Target, diacylglyceryl transferase from a Paracoccaceae bacterium (possibly a single domain): MLTNSYNQIDETQHPIDMVEELATLNSWDFNRITDDKIVMNVEALWRNYVLTLAISEEDKILKLVCSFEIKASKHSLSKIYETLNIINDLIWSGAFTYLPSENIIIYKYGLLLNHDYDLTDSQIDQILSDALTNCEGFYPSLQKVVWGGASPSEAIGIAMMPTQGEA

Starting nanobody (VHH): QVQLVESGGGLVQPGGSLRLSCAASGFTIDNYHMYWVRQAPGKGPEWLSHMNDKDGATKYTDSVKGRFTISRDNAKNTLYLQMNSLKPDDTAVYYCVADDDGKLFIFYWGQGTQVTVSS

Predicted structure:
Amino acid sequence: MLTNSYNQIDETQHPIDMVEELATLNSWDFNRITDDKIVMNVEALWRNYVLTLAISEEDKILKLVCSFEIKASKHSLSKIYETLNIINDLIWSGAFTYLPSENIIIYKYGLLLNHDYDLTDSQIDQILSDALTNCEGFYPSLQKVVWGGASPSEAIGIAMMPTQGEA
Amino acid sequence: QVQLVESGGGLVQPGGSLRLSCAASGFTIDNYHMYWVRQAPGKGPEWLSHMNDKDGATKYTDSVKGRFTISRDNAKNTLYLQMNSLKPDDTAVYYCVADDDGKLFIFYWGQGTQVTVSS
């Protein structure tokens, strides 16, 4: 058992400190904006993502935004919105939106916190990993709609209602 | 279209004062988190001070606390940085930055204004 007699101020680690440690371990380029906010630039297979995490002390919320560029034509805009609606129906955590004035897709996630910021390193790692996995996983479908002329359903490749019972 | 334009930089002697201004257009500054950021030659950006969009509360990094004051004038849609007791280490390009962490977390940067502190 490790002694903890000397580290009472270290016993409560701020969630954004945990994020900075993980960004360092993953060799991500990052900027600590404030004590409560960090921005990371993450190169992945399909895109470079801008990943921002912040704590709102007033609202007791951990906020995450993960964004990447995708330029839609006027014709594809409604298809993008429909595709995002389908994607959002498929995920349990976070949500995607498109901001046409900036030509970016945004994944947003919010987690209500208790007064002690009762988060672990593994929860923070999972929150970051889920954001990146969702953006990487759905980017090819968004590309097919914007570039490839696919309908939203074709780009996602889903059956809308599964068949019940086979026995 | 979001735009930020800094002004008020220049050459000043150690111990002197400057007031930087950041004129904003395309948005209302009291709806955004506002920041002052500086970048000295050969160094990364240093996020000096910010003003909260909701209550206007201010925070400062230790290197400038007590010497610099962030403020805003909502009628002029302008952010300010009053810099007192300037040191040679304060020499940098100073940027005004805005974000709306309630909606987008997109950072908008000004073009920067040079501050040079030299004896």

The site is mostly β-strand, with hydrophobic residues such as the target's I33, V39, V65 and I104 alongside its lysines K37, K63 and K108. The binder engages it mainly through CDR3. Numbering runs sequentially along each chain, without an antibody scheme, and substitutions always refer to the binder. All structures here are computed, and every effect on binding is predicted from them rather than measured.

## Variant 1: Y35F + F105I + F107Y

In the Y35F + F105I + F107Y variant, the predicted interaction is weaker than in the starting design. Y35 in CDR1 normally rests against the target's I33 and hydrogen-bonds to its K37. In CDR3, F105 covers the target's T52, A54, K63 and V65, while F107 meets its V39. The variant has no reliable pose, and the three effects cannot be separated.

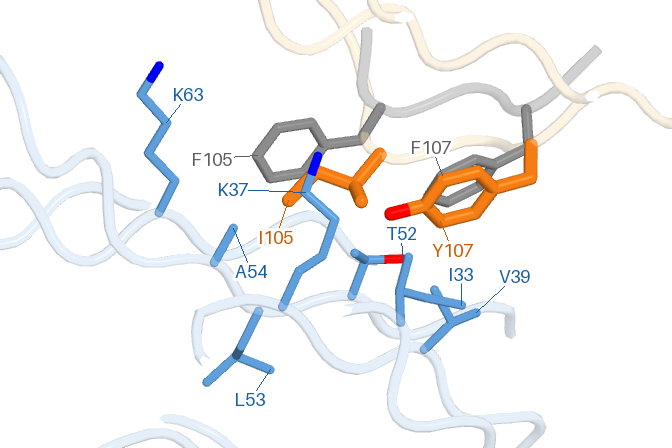
F105I and F107Y near target K37, V39, T52 and A54, with old side chains gray, new ones orange and target residues blue. Each close-up shows one of several predicted models, with close polar atoms joined by dashes; the text counts only contacts that most of the models share.

## Variant 2: H50T + D99W

The predicted consequence of H50T + D99W is much weaker binding. H50 in CDR2 lies against the target's T34, and D99 in CDR3 forms a salt bridge with its K37. Tryptophan replaces that charge with bulk, a plausible reason the complex becomes uncertain, though the shorter threonine may contribute.

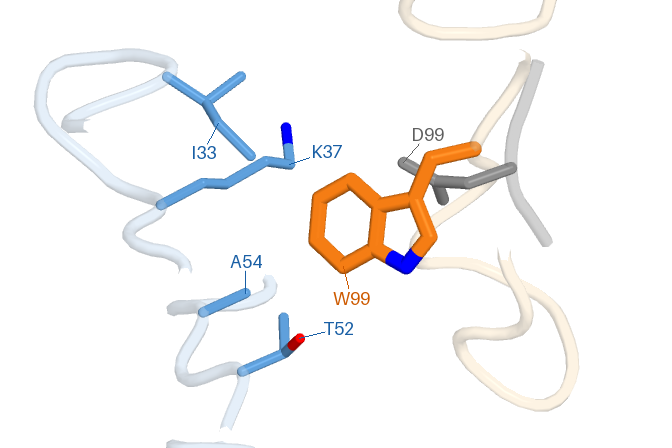
D99W with target I33, K37, T52 and A54.

## Variant 3: K103L + Y108L

With K103L + Y108L, the binder is predicted to underperform the working design, still the starting sequence. In CDR3, K103 makes a backbone hydrogen bond to the target's K108, and Y108 both touches and hydrogen-bonds to its E102. Leucine has no hydroxyl to offer that glutamate, but there is no dependable pose to show which loss matters.

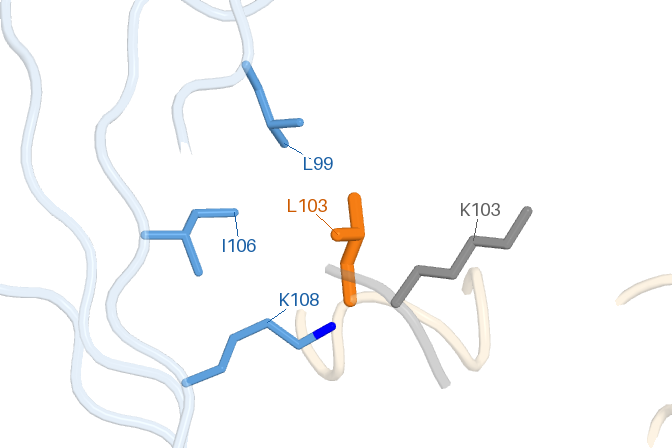
K103L with target L99, I106 and K108.

## Variant 4: H50L + K103W

Scoring H50L + K103W suggests poorer binding. Hydrophobic side chains replace the histidine beside the target's T34 and the lysine bonded through the backbone to its K108. The binder cannot be placed with confidence, so the contacts offer no explanation.

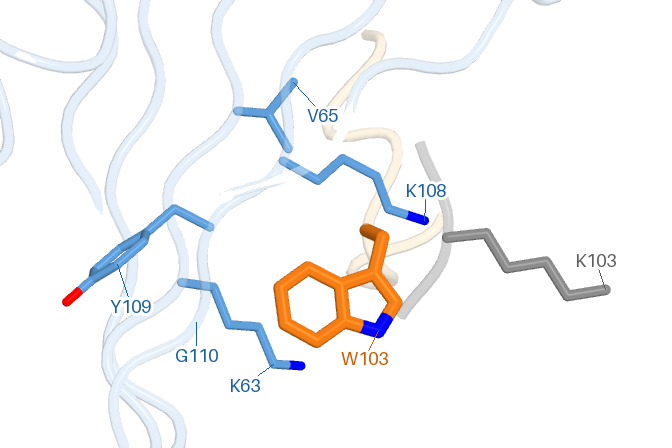
K103W with target K63, V65 and K108.

## Variant 5: K103R + F105L

Predicted affinity increases following K103R + F105L. R103 keeps the backbone hydrogen bond to the target's K108, and L105 covers the same target patch as phenylalanine: T52, A54, K63 and V65.

The gains appear elsewhere. Framework W47 reaches the target's N31, the binder's I106 meets the target's I106, and F107 picks up the target's T52. A smaller residue at 105 may let the loop settle better, although arginine's share is unknown. This becomes the working design.

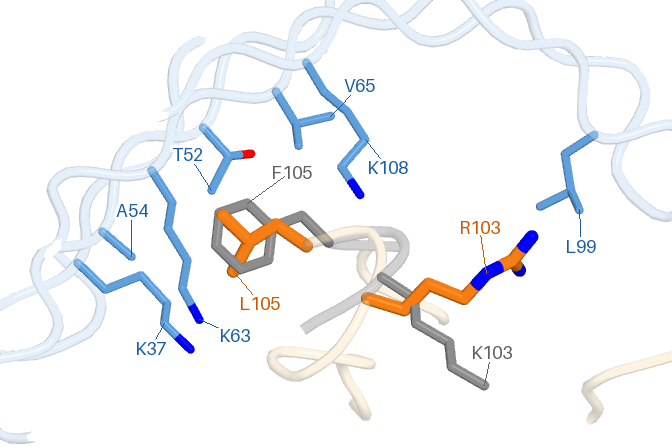
F105L and K103R with target T52, A54, K63, V65 and K108.

## Variant 6: F107Q

In the F107Q variant, the modelled interaction is greatly weakened. F107 lies against the target's K37, V39 and T52, whereas the glutamine version finds no convincing pose. A flexible polar amide is probably a poor replacement for a broad nonpolar ring on this surface.

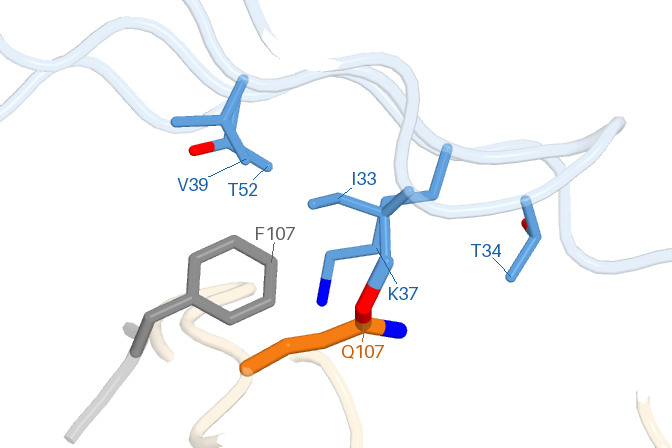
F107Q with target I33, K37, V39 and T52.

## Variant 7: Y35A + I106V + Y108L

The expected result of Y35A + I106V + Y108L is a large loss of binding. All three side chains shrink: Y35 at the target's I33 and K37, I106 at its I104 and I106, and Y108 at its E102. The combined loss of surface and hydrogen bonding could explain why no reliable complex emerges.

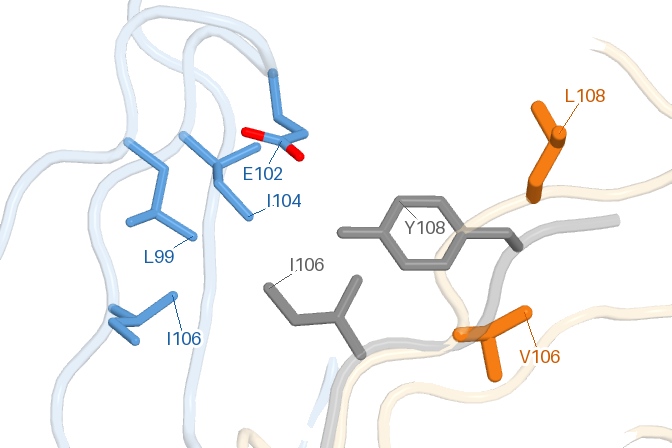
I106V and Y108L with target L99, E102, I104 and I106.

## Variant 8: K54N + F107M

With K54N + F107M, the binder falls far below the working design in the predictions. Asparagine removes the charge that K54 in CDR2 pairs with the target's E58. Methionine keeps 107 hydrophobic but lacks the flat ring that meets the target's K37, V39 and T52. Either could be why the placement becomes uncertain.

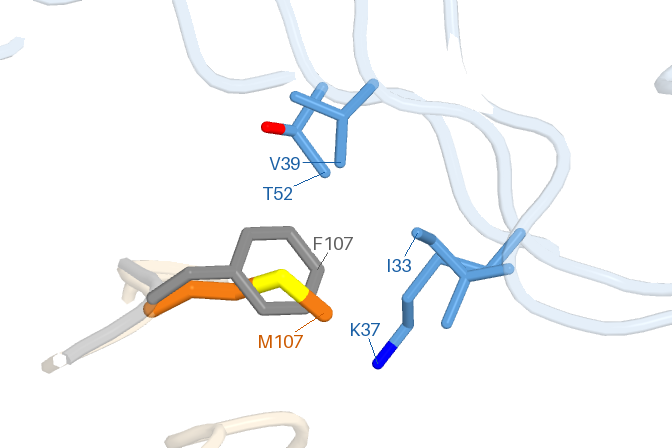
F107M with target I33, K37, V39 and T52.

## Variant 9: R103G

Modelling R103G suggests poorer binding. The backbone hydrogen bond to the target's K108 fades to a marginal contact, and F107 loses the target's T52. Glycine has the backbone atoms to make that bond, so the likely problem is a more flexible loop that holds them in place less well.

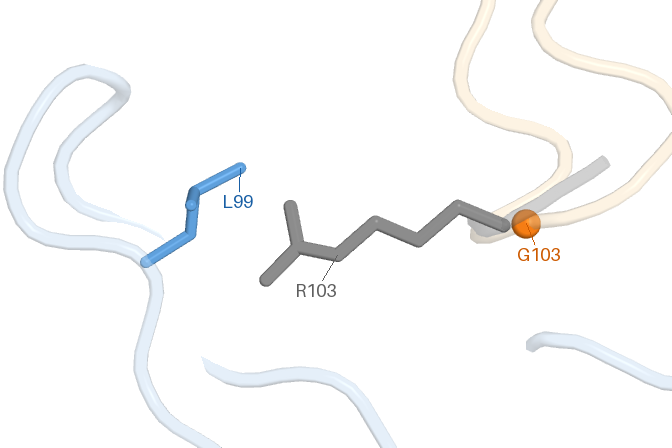
R103G beside target L99.

## Variant 10: L104S + L105P

Computed affinity drops sharply following L104S + L105P. L104 in CDR3 only grazes the target's V65, L99, I106 and K108, while L105 sits firmly on its T52, A54, K63 and V65. No trustworthy pose remains. Proline may distort the loop as well as removing leucine's contacts, but serine is not tested separately.

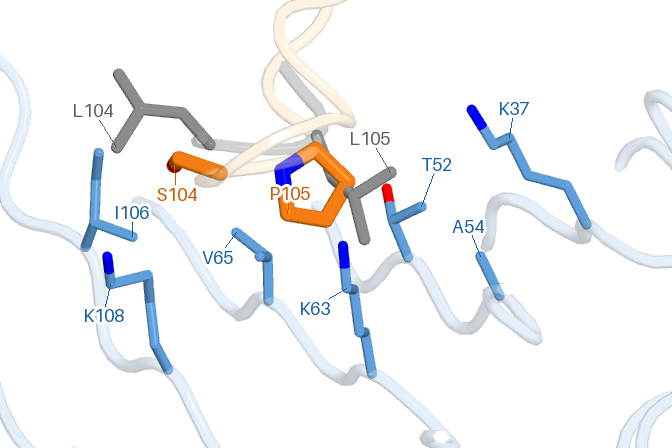
L105P and L104S with target T52, A54, V65, I106 and K108.

## Variant 11: D101H

In the D101H variant, the predicted interaction is weakened. In the working design, D101 in CDR3 forms salt bridges with the target's K37 and K63, plus a backbone hydrogen bond to K63. Histidine is larger and lacks the negative charge, which may be why the pose becomes unreliable.

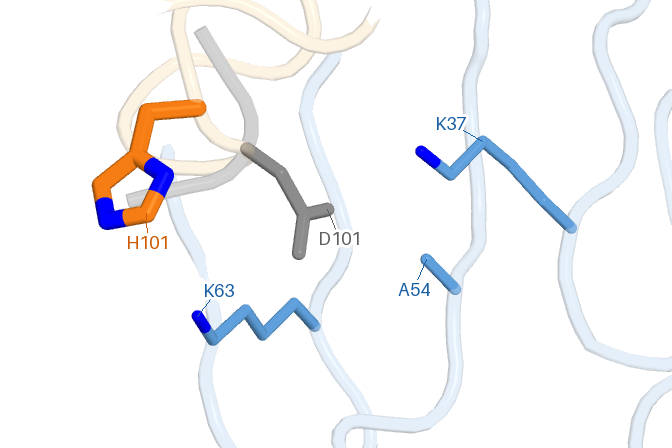
D101H with target K37, A54 and K63.

## Variant 12: D101N

The modelled consequence of D101N is weaker binding. The salt bridges and backbone hydrogen bond disappear, leaving only a faint contact with the target's K63. Asparagine is almost the same shape as aspartate, so this points to charge as the important property between these lysines.

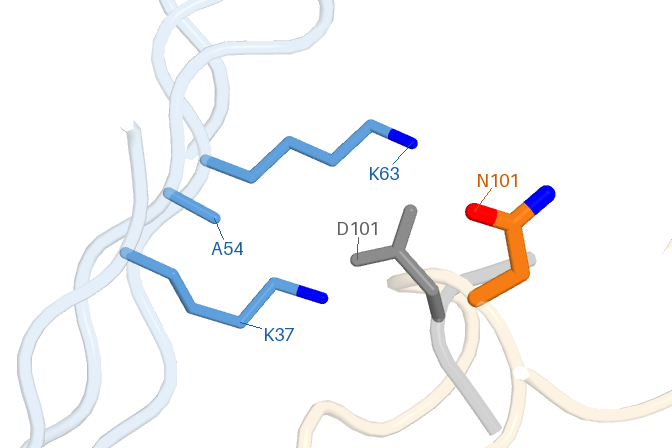
D101N with target K37, A54 and K63.

## Variant 13: L104T

With L104T, the binder is predicted to outperform the working design. Leucine's glancing contacts give way to steady packing of threonine against the target's L99 and I106. The shorter, β-branched side chain seems to fit better while still presenting a methyl group to these hydrophobic residues. T104 is carried forward.

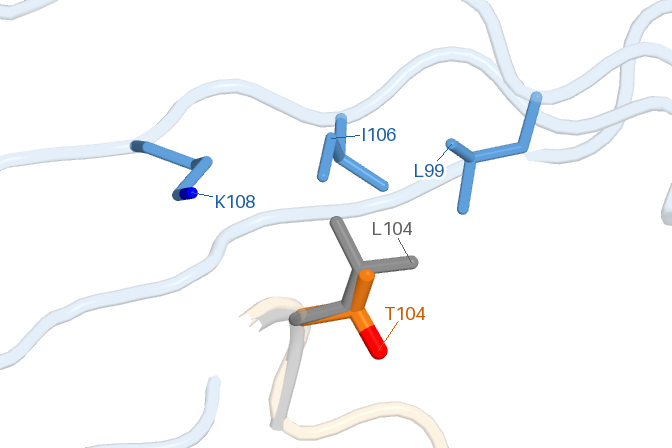
L104T with target L99, I106 and K108.

## Variant 14: Y35F

Scoring Y35F suggests much poorer binding, and the pose can no longer be trusted. Phenylalanine retains the ring that meets the target's I33 and lacks only the hydroxyl. That makes the hydrogen bond to the target's K37 the likely key contribution, and its loss may also have hurt variants 1 and 7.

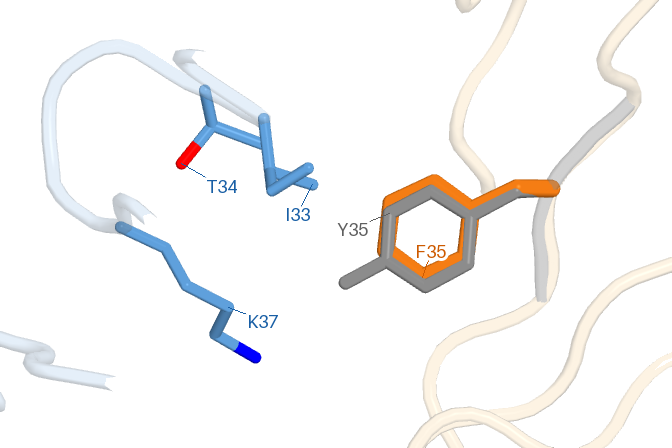
Y35F laid onto the earlier design's pose, with target I33, T34 and K37.

## Variant 15: N52K + I106L

Predicted affinity rises following N52K + I106L. N52 in CDR2 has no consistent target contact, and lysine just brushes the target's E58. L106 sits against the target's I104, as isoleucine does. Charge attraction or a better hydrophobic fit could help, but these small contact changes do not settle it. Both substitutions join the working design.

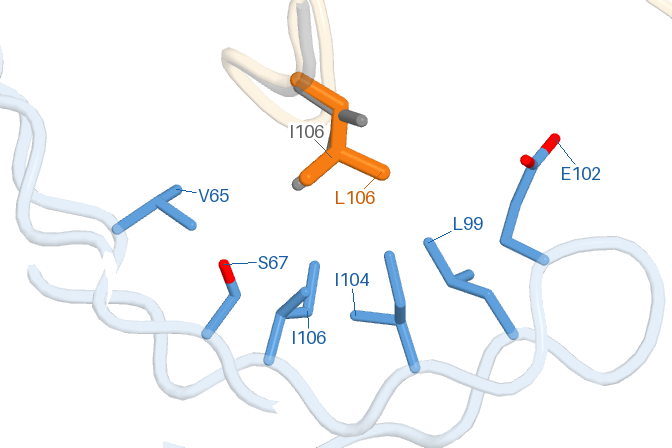
I106L with target V65, L99, E102, I104 and I106.

## Variant 16: L105F

In the L105F variant, the computed interaction is much weaker. The restored phenylalanine still covers the target's T52, A54, K63 and V65, and L106 gains contact with its E102. However, D101 loses its backbone hydrogen bond to the target's K63, so the larger ring may be shifting the loop. This supports a role for leucine in variant 5, although the surrounding sequence has since changed.

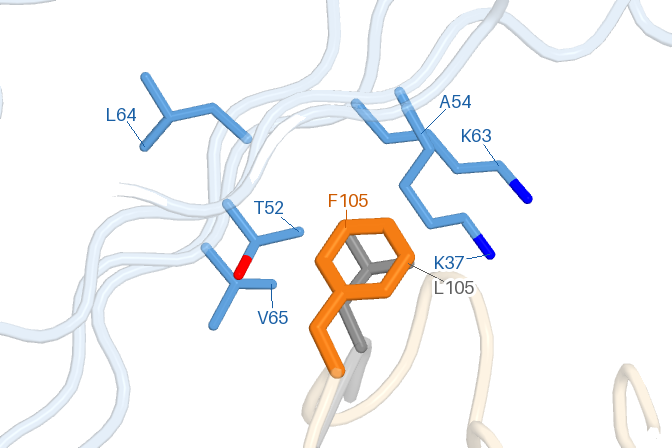
L105F with target T52, A54, K63 and V65.

## Variant 17: I29V + H33D + D55T

The predicted effect of I29V + H33D + D55T is stronger binding. In CDR1, H33 hardly reaches the target's K37, whereas D33 forms a salt bridge with it. In CDR2, D55T removes a negative charge near the target's E58, and threonine makes no lasting contact. Neither residue at 29 steadily touches the target.

Both the added attraction and the relieved repulsion make chemical sense, but neither is isolated. All three substitutions are kept.

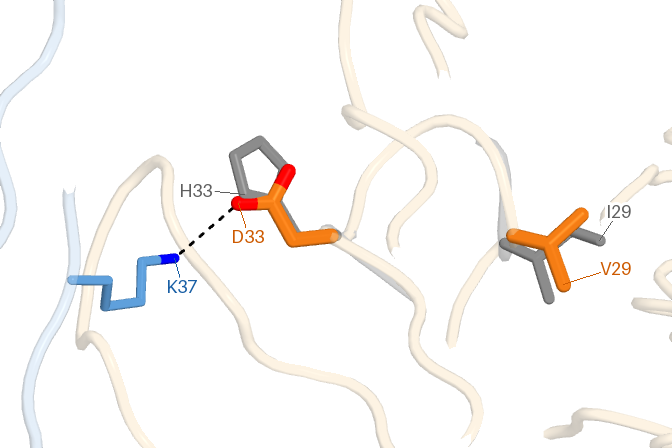
H33D and I29V with target K37.

## Variant 18: D33S + D101E

With D33S + D101E, the binder is expected to underperform the working design. S33 gives up the salt bridge to the target's K37 and only skims it. E101 keeps its own K37 bridge and the backbone hydrogen bond to the target's K63, but loses the K63 salt bridge. Glutamate's extra length may misplace the charge, though either lost bridge could account for the decline.

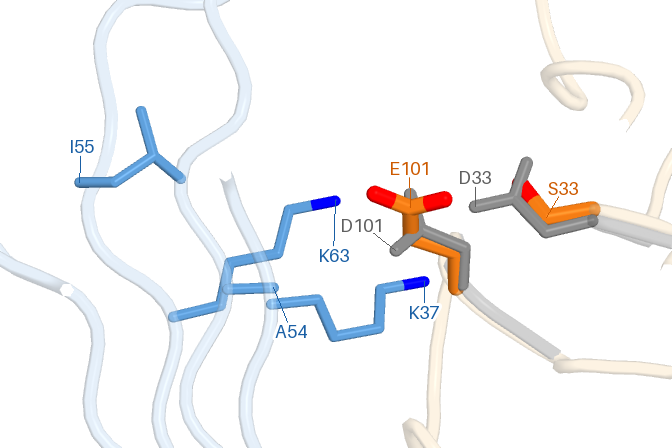
D101E and D33S with target K37, A54 and K63.

## The best design and what this target wants

Variant 17 is the best overall, with a confidently modelled interface and predicted binding far better than the start. It carries I29V + H33D + N52K + D55T + K103R + L104T + F105L + I106L.

Final sequence: QVQLVESGGGLVQPGGSLRLSCAASGFTVDNYDMYWVRQAPGKGPEWLSHMKDKTGATKYTDSVKGRFTISRDNAKNTLYLQMNSLKPDDTAVYYCVADDDGRTLLFYWGQGTQVTVSS

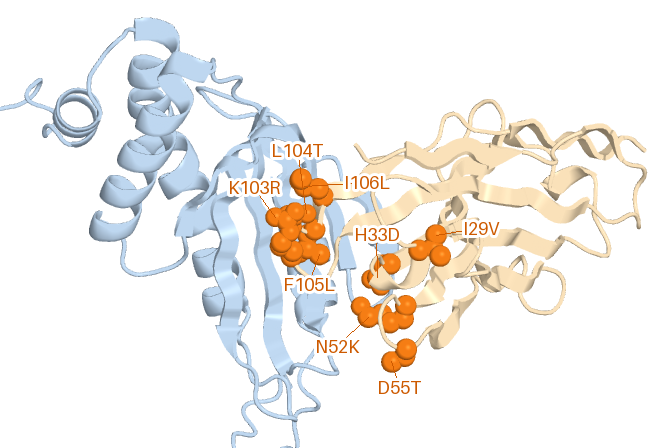
The whole final complex, with the target pale blue, the binder pale orange and side chains that differ from the start as orange spheres.

The predictions favor surrounding the target's K37 with the binder's D33, D99, D101 and the hydroxyl of Y35. D101 also bridges to the target's K63, and it and Y35 have the clearest support from single substitutions. Near the target's acidic E58 and D59, the favored design keeps K54 and drops the aspartate at 55.

In CDR3, fit appears to matter more than size. The models prefer threonine at 104 against the target's L99 and I106, leucine at 105 over its T52, A54, K63 and V65, and phenylalanine at 107 against its I33 and V39. R103 holds a backbone hydrogen bond to the target's K108. W47, H50, L106 and Y108 complete the interface at the target's I33, T34, I104 and E102 respectively, though none is tested alone.

The changes to avoid, on these predictions, are removing the hydroxyl at 35, neutralizing 101, and putting glycine at 103, phenylalanine at 105 or glutamine at 107.